Our target is a toxin of the RelE/ParE family, from a type II toxin-antitoxin system in Eubacteriales. The site is a mostly helical face, with a short stretch of strand at its edge.

The target sequence: MNVVVNDLAKQSLIDINYYNYQYSLRNAIETNRNILFRIHDLEDSPYIGRYIPEMSDKRFREIIYKSSRHSGYRIMYYISENTDTIYIFNILNSKQDFNRILKLHNYFNNYFNF

We start from a 70-residue minibinder, two helices joined by a loop: MTVKELKEKIHIKFKEFNDFALKILSGGDDDDDDDGYSGKSFTSKDLKKYEKMSEDLEKLHDKLEELEAQ

Modelled complex:
Amino acid sequence: MNVVVNDLAKQSLIDINYYNYQYSLRNAIETNRNILFRIHDLEDSPYIGRYIPEMSDKRFREIIYKSSRHSGYRIMYYISENTDTIYIFNILNSKQDFNRILKLHNYFNNYFNF
Amino acid sequence: MTVKELKEKIHIKFKEFNDFALKILSGGDDDDDDDGYSGKSFTSKDLKKYEKMSEDLEKLHDKLEELEAQ
Repeated sequence: MNVVVNDLAKQSLIDINYYNYQYSLRNAIETNRNILFRIHDLEDSPYIGRYIPEMSDKRFREIIYKSSRHSGYRIMYYISENTDTIYIFNILNSKQDFNRILKLHNYFNNYFNF
Repeated sequence: MTVKELKEKIHIKFKEFNDFALKILSGGDDDDDDDGYSGKSFTSKDLKKYEKMSEDLEKLHDKLEELEAQ
């Protein structure tokens, strides 16, 4: 499947990388690399992600990267079968505000006519 | 090389590393081949270059740690 990363997800990755850079360059490098390779894995394995528990729509999936015992990232994507495309629409630290996820879901539903 | 100069070099290289990651994730550069050769966004060559950039950053970081320990 084709992988498309939307502007929100790209900006989130930039923000994550510079946040981690302020704390630890090694962690920033490792996190950036592991997120990129997790997204790469979806090209050949689009269904490896779990359903997003906060959402009822099974077209939405996520993969988890654990950077430490206390840190993790949710790489959120949507599978569009009719276009043979995966859309990475968000990348969240697992501690991020749940309300932002809900707002994004409403935006994505309106944009993609779910 | 001073600590200040090394920190600035690391910052510049980190930006280049992030910019290259974003280029890879964008996959759909307008310079795509017109015969459909590229079936995937992530080429082996790009991933190798990305890994090289990460190694170079780690080496610069090791140098910084050495200088700061003096």

The binder's first helix runs past target Lys10, Tyr21 and Ile29, its loop lies near target His40 and Glu43, and its second helix returns over target Arg33 and Arg26. Every structure and binding effect here comes from computation, with nothing measured. Each round mutates the binder and compares it with the reference, the best design so far.

## Round 1

F42M + E51L is level with the reference by the score, so we keep neither. In the loop, Met42 holds target Leu36 and His40 but loses Ile39 and a backbone hydrogen bond to Glu43. Leu51 cannot form the salt bridge to target Arg33, but binder Glu58 picks one up, perhaps compensating.

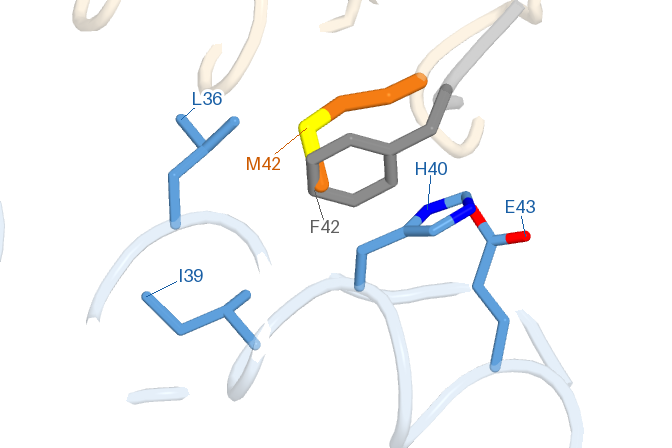
F42M near target Leu36, Ile39, His40 and Glu43, with the old side chain gray, the new one orange and target residues blue. These views use one predicted model apiece and draw its polar contacts as dashes; the text counts only contacts that most of the models share.

## Round 2

I10R + L25M + Y50R is inferior by the score. Arg10 meets target Leu25, while binder Met25 trades target Ile39 for Lys10 and Leu13. Arg50 loses target Phe37 and brings a positive charge close to Arg33. Repulsion is plausible, but we cannot separate the mutations.

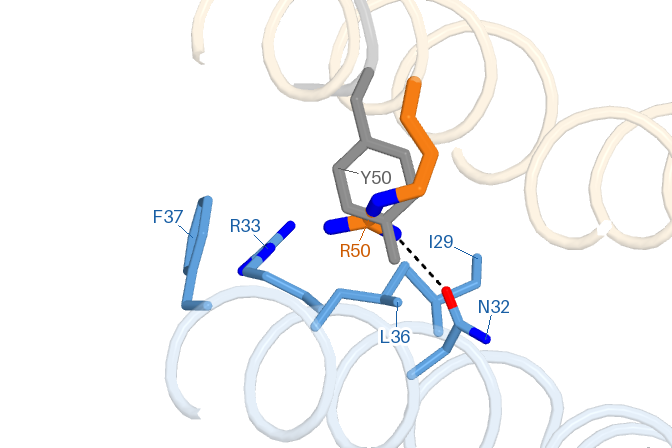
Y50R among target Asn32, Arg33, Leu36 and Phe37.

## Round 3

F14V + A21R is far inferior by the score, and the complex can no longer be placed reliably. Binder Phe14 had nestled among target Asn17, Tyr18, Tyr21, Leu25 and Ala28. Valine may underfill that space, or Arg21 may crowd target Asn32 and Leu36, which alanine only grazed.

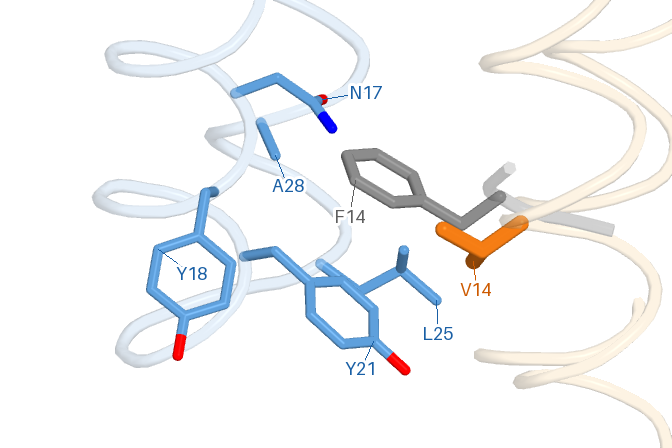
F14V beside target Asn17, Tyr18, Tyr21, Leu25 and Ala28.

## Round 4

By the score, H11K is inferior. The histidine ring rested against target Tyr21, which the flexible lysine hardly reaches. Farther away, binder Tyr50 loses its hydrogen bonds to the target backbone and its contact with Phe37, so the cost may not be purely local.

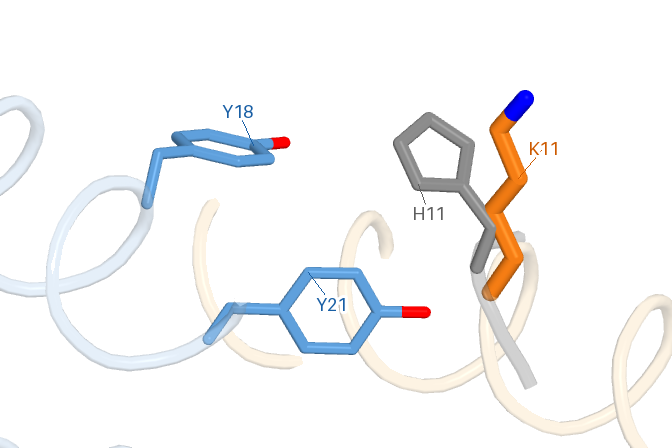
H11K near target Tyr18 and Tyr21.

## Round 5

L25Q also comes out inferior by the score. Binder Leu25 sat against target Val5, Leu36 and Ile39, whereas glutamine finds no lasting partner and the binder shifts. A polar amide is probably a poor match for this greasy patch.

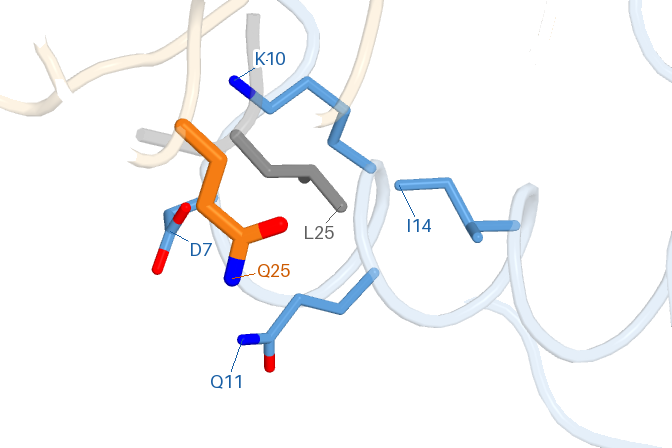
L25Q, with the old binder laid onto the new pose, near target Asp7, Lys10, Gln11 and Ile14.

## Round 6

S41F is superior by the score and becomes the reference. The loop serine only brushed the target. Phenylalanine lies against Val3 and Val5 of the target strand, and its backbone hydrogen-bonds to Glu43. Covering those valines likely explains the gain.

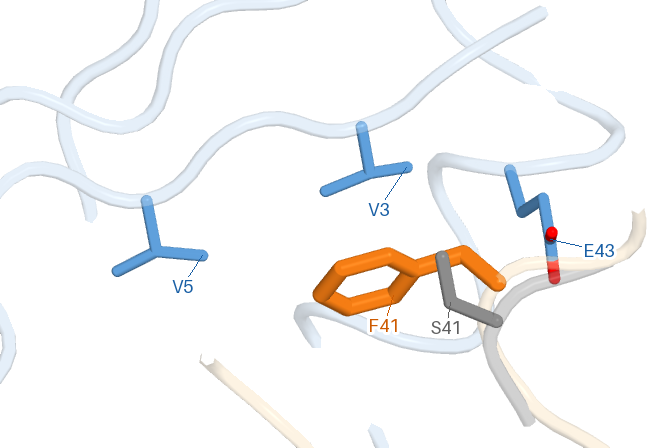
S41F beside target Val3, Val5 and Glu43.

## Round 7

F17Y + S54F is superior by the score, and we carry both forward. Tyr17 keeps the ring's contacts with target Ile29 and Asn32 and adds a hydrogen bond to the Ile29 backbone. On the second helix, Phe54 covers target Ile29, Glu30 and Arg33, a surface serine left largely open. Either mutation, or both, could be responsible.

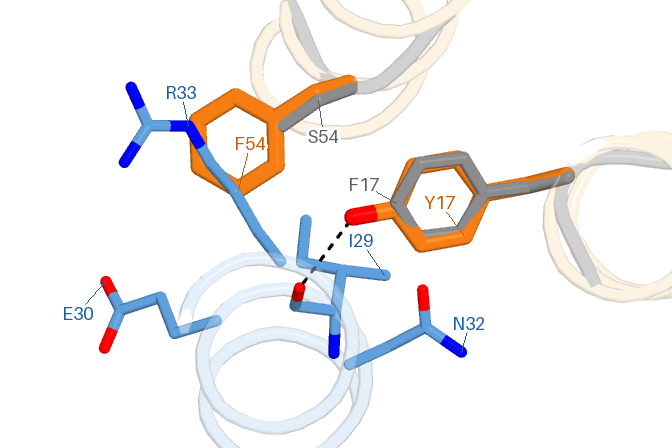
F17Y + S54F around target Ile29, Glu30, Asn32 and Arg33.

## Round 8

N18L ties by the score and is set aside. Binder Asn18 hydrogen-bonded to target Asn17 and Asn32; leucine instead leans on Ile14, Asn17 and Tyr18. Those hydrogen bonds appear replaceable.

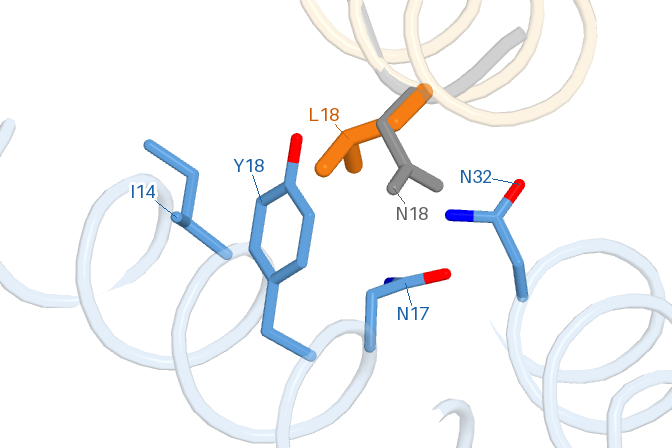
N18L among target Ile14, Asn17, Tyr18 and Asn32.

## Round 9

Y17L + F41S is far inferior by the score. Leu17 keeps target Ile29 but loses the hydrogen bond and the Asn32 contact. Ser41 hydrogen-bonds to the backbone of target Val3 rather than covering it. Undoing round 6 probably costs something, though the share due to Leu17 is unknown.

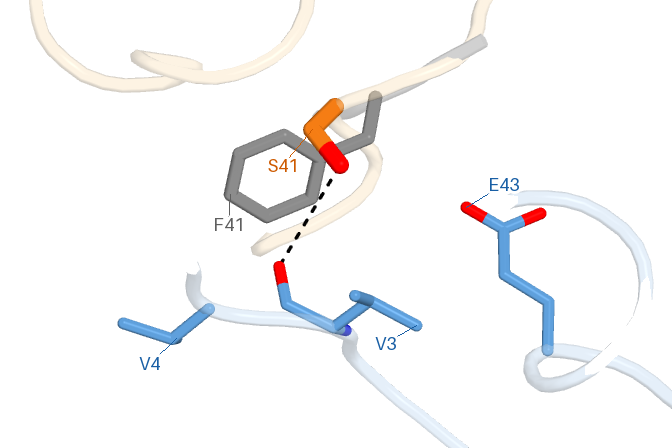
F41S near target Val3, Val4 and Glu43.

## Round 10

The score finds K15R + L22F inferior. Arg15, like the lysine, only skims target Tyr18, and Phe22 meets target Lys10 and Ile14 just as leucine did. Binder Leu25 loses target Ile39, perhaps nudged by the ring, but the contacts offer no firm explanation.

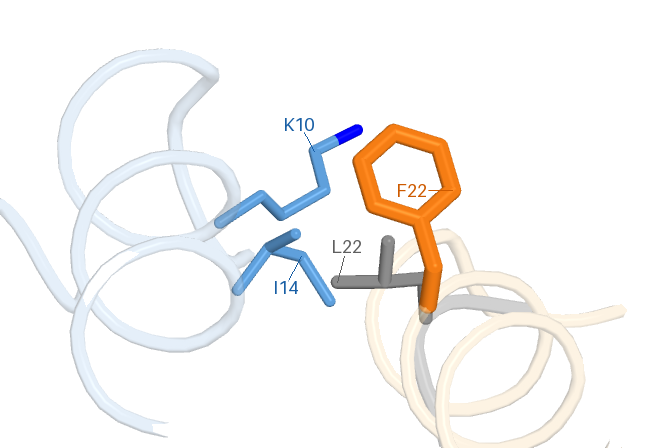
L22F beside target Lys10 and Ile14.

## Round 11

L22M + F42M leaves the score about unchanged, and the reference stays. Met22 adds target Leu13 to Lys10 and Ile14, while Met42 gives up Ile39 and binder Leu25 slips off Leu36. Flexible hydrophobic side chains seem acceptable at both mutated positions.

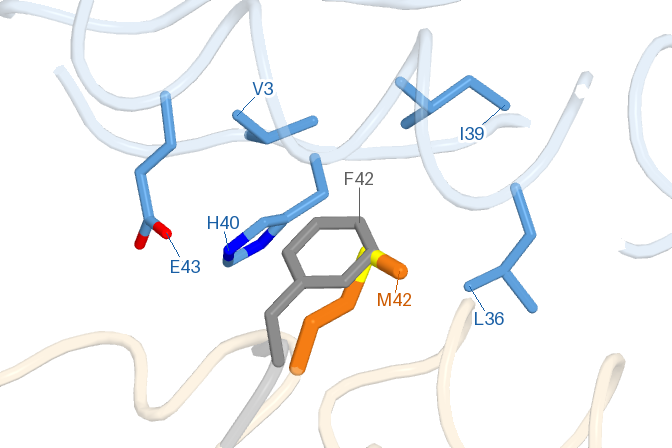
F42M near target Val3, Leu36, Ile39, His40 and Glu43.

## Round 12

K7M + L47S + Y50S is far inferior by the score. Position 7 stays clear of the target before and after. Leu47 had covered target Phe37 and His40, and Tyr50 had lain along Arg33 and Leu36, hydrogen-bonding to Asn32 and the Arg33 backbone. The serines reach almost none of this, which likely accounts for the drop.

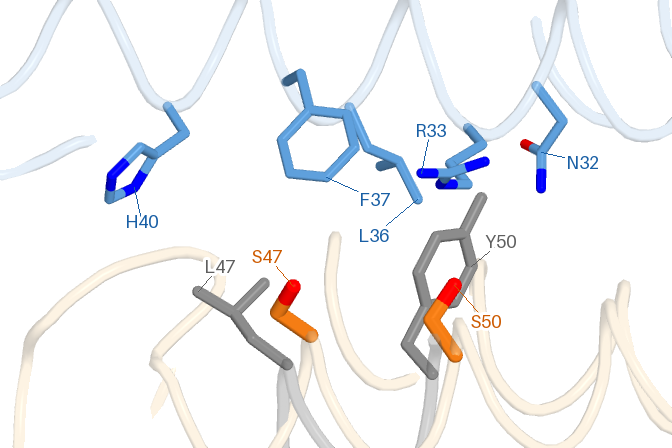
Y50S and L47S facing target Asn32, Arg33, Leu36, Phe37 and His40.

## Round 13

With F14L + E51Q, the design is far inferior by the score. Leu14 retains only target Tyr21 and Leu25 from the ring's broad footprint, and neutral Gln51 drops the salt bridge to Arg33. Since round 1 tolerated losing that bridge, I suspect position 14, although neither mutation is tested alone.

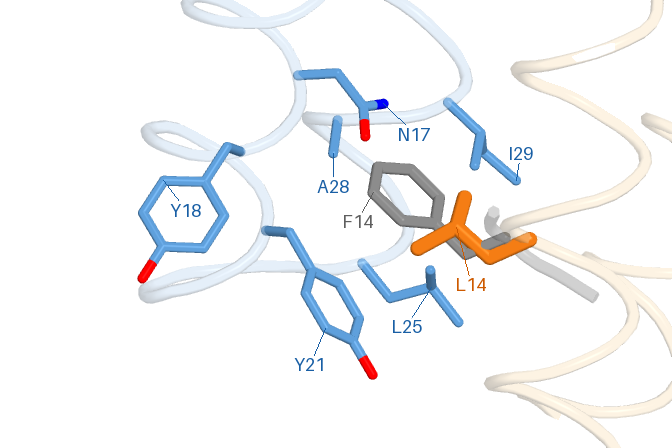
F14L among target Asn17, Tyr18, Tyr21, Leu25, Ala28 and Ile29.

## Round 14

S26N makes no real difference to the score and is not kept. Serine and asparagine both hydrogen-bond to target Lys10, so either small polar group seems to serve.

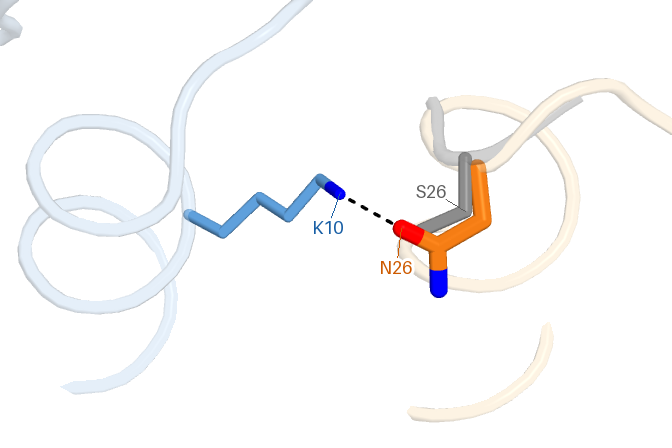
S26N beside target Lys10.

## Round 15

L25W + Y50S is far inferior by the score, with no dependable placement of the binder. Tryptophan may be too bulky for leucine's spot by target Val5, Leu36 and Ile39. But Ser50 also appeared in the large drop of round 12, so we cannot blame size alone.

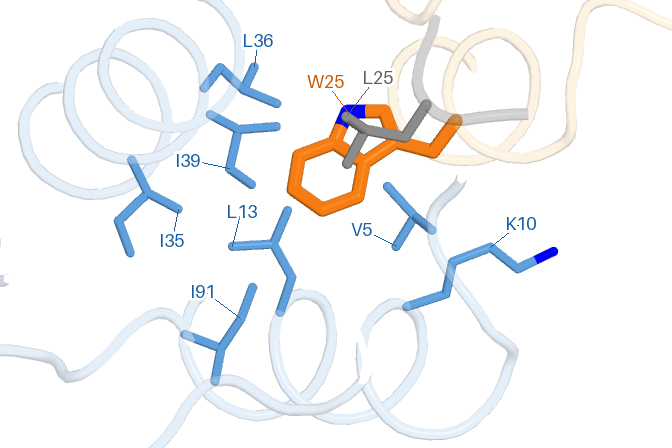
L25W near target Val5, Lys10, Leu13, Leu36 and Ile39.

## Round 16

H11A + N18A scores about even, and we leave the reference alone. Ala11 hydrogen-bonds to target Tyr21 through its backbone, while Ala18 gives up the bonds to Asn17 and Asn32. Position 11 thus seems not to require a ring, and round 4 may reflect something particular to lysine.

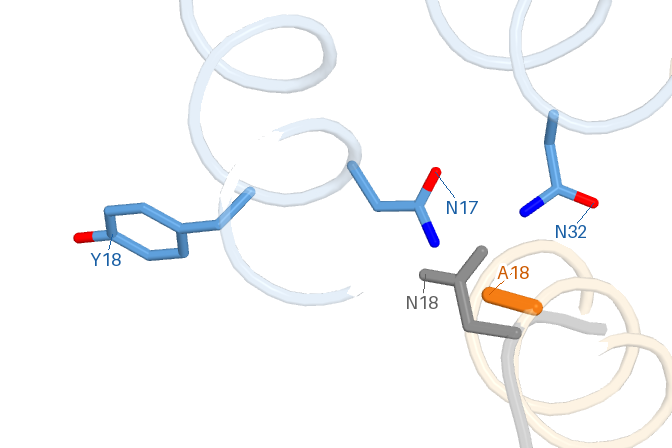
N18A near target Asn17, Tyr18 and Asn32.

## Round 17

N18A + E51D is another draw by the score, and neither is retained. Ala18 again sheds its hydrogen bonds. The shorter Asp51 still forms the salt bridge with target Arg33 but loses Phe37, apparently at little cost.

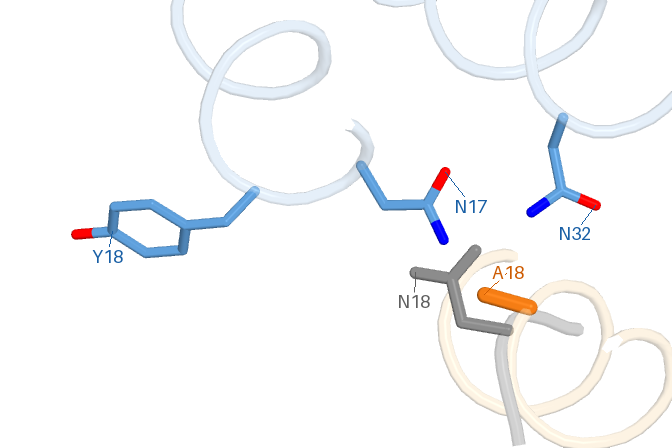
N18A beside target Asn17, Tyr18 and Asn32.

## Round 18

F42M alone matches the reference by the score, so phenylalanine stays. Methionine keeps target Leu36 and His40 and exchanges Ile39 for Phe37. Hydrophobic bulk appears sufficient here, aromatic or not.

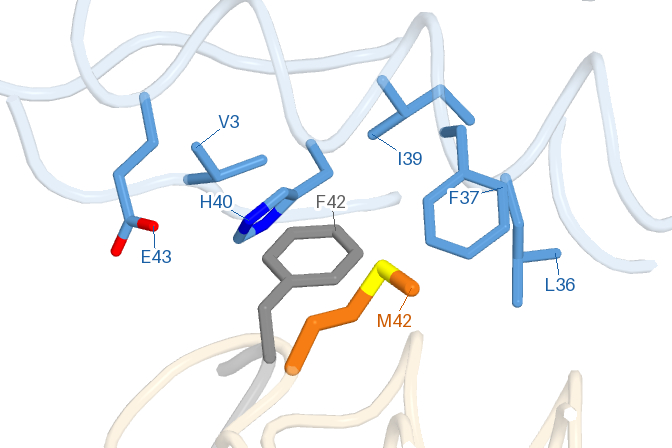
F42M among target Leu36, Phe37, Ile39, His40 and Glu43.

## Round 19

N18A + F41L + H61D is superior by the score and becomes the reference. Ala18 makes little contact, and Leu41 still covers target Val3 while its backbone hydrogen-bonds to Glu43. Asp61 keeps histidine's contacts with target Leu25 and Arg26 and adds a salt bridge to that arginine. The charge pairing is an attractive explanation, but nothing isolates it.

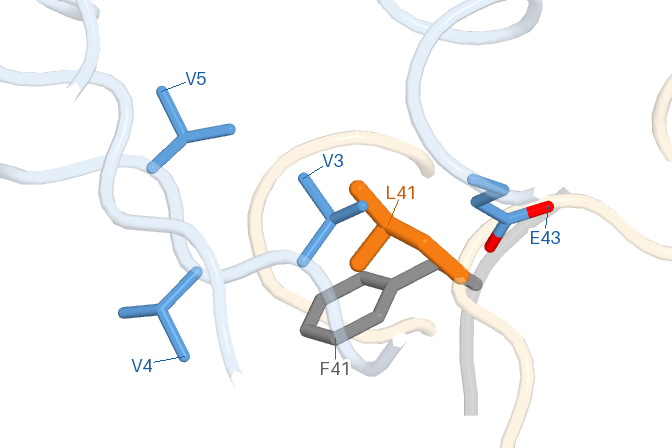
F41L near target Val3, Val4, Val5 and Glu43.

## What this target wants

That design is the best overall, far superior to the start by the score, with a confidently predicted interface. It carries F17Y + N18A + S41L + S54F + H61D.

Its sequence: MTVKELKEKIHIKFKEYADFALKILSGGDDDDDDDGYSGKLFTSKDLKKYEKMFEDLEKLDDKLEELEAQ

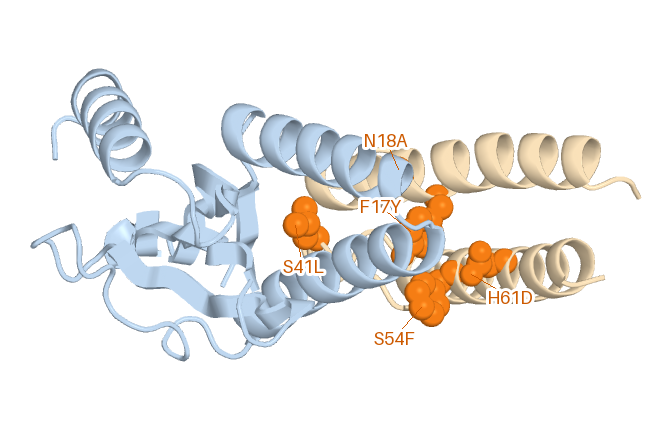
The final complex, with the target pale blue, the binder pale orange and side chains that differ from the start as orange spheres.

So what do the predictions favor? On the binder's first helix, they favor Phe14 among target Asn17, Tyr21 and Ala28, Tyr17 against Ile29, and leucine at 25 over Val5, Leu36 and Ile39. In the loop, they favor hydrophobic side chains at 41, covering target Val3, and at 42, over Leu36 and His40. On the second helix, they favor Leu47, Tyr50 and Phe54 along the face from target Ile29 to His40, with acidic residues near Arg26. Much of this support comes from combined mutations, so individual contributions remain uncertain.

Binder positions 18, 26 and 51 look forgiving. The predictions argue against lysine at 11 and glutamine at 25 and, less directly, against shrinking 14, 47 or 50, enlarging 22 or 25 to a ring, or placing a positive charge beside target Arg33.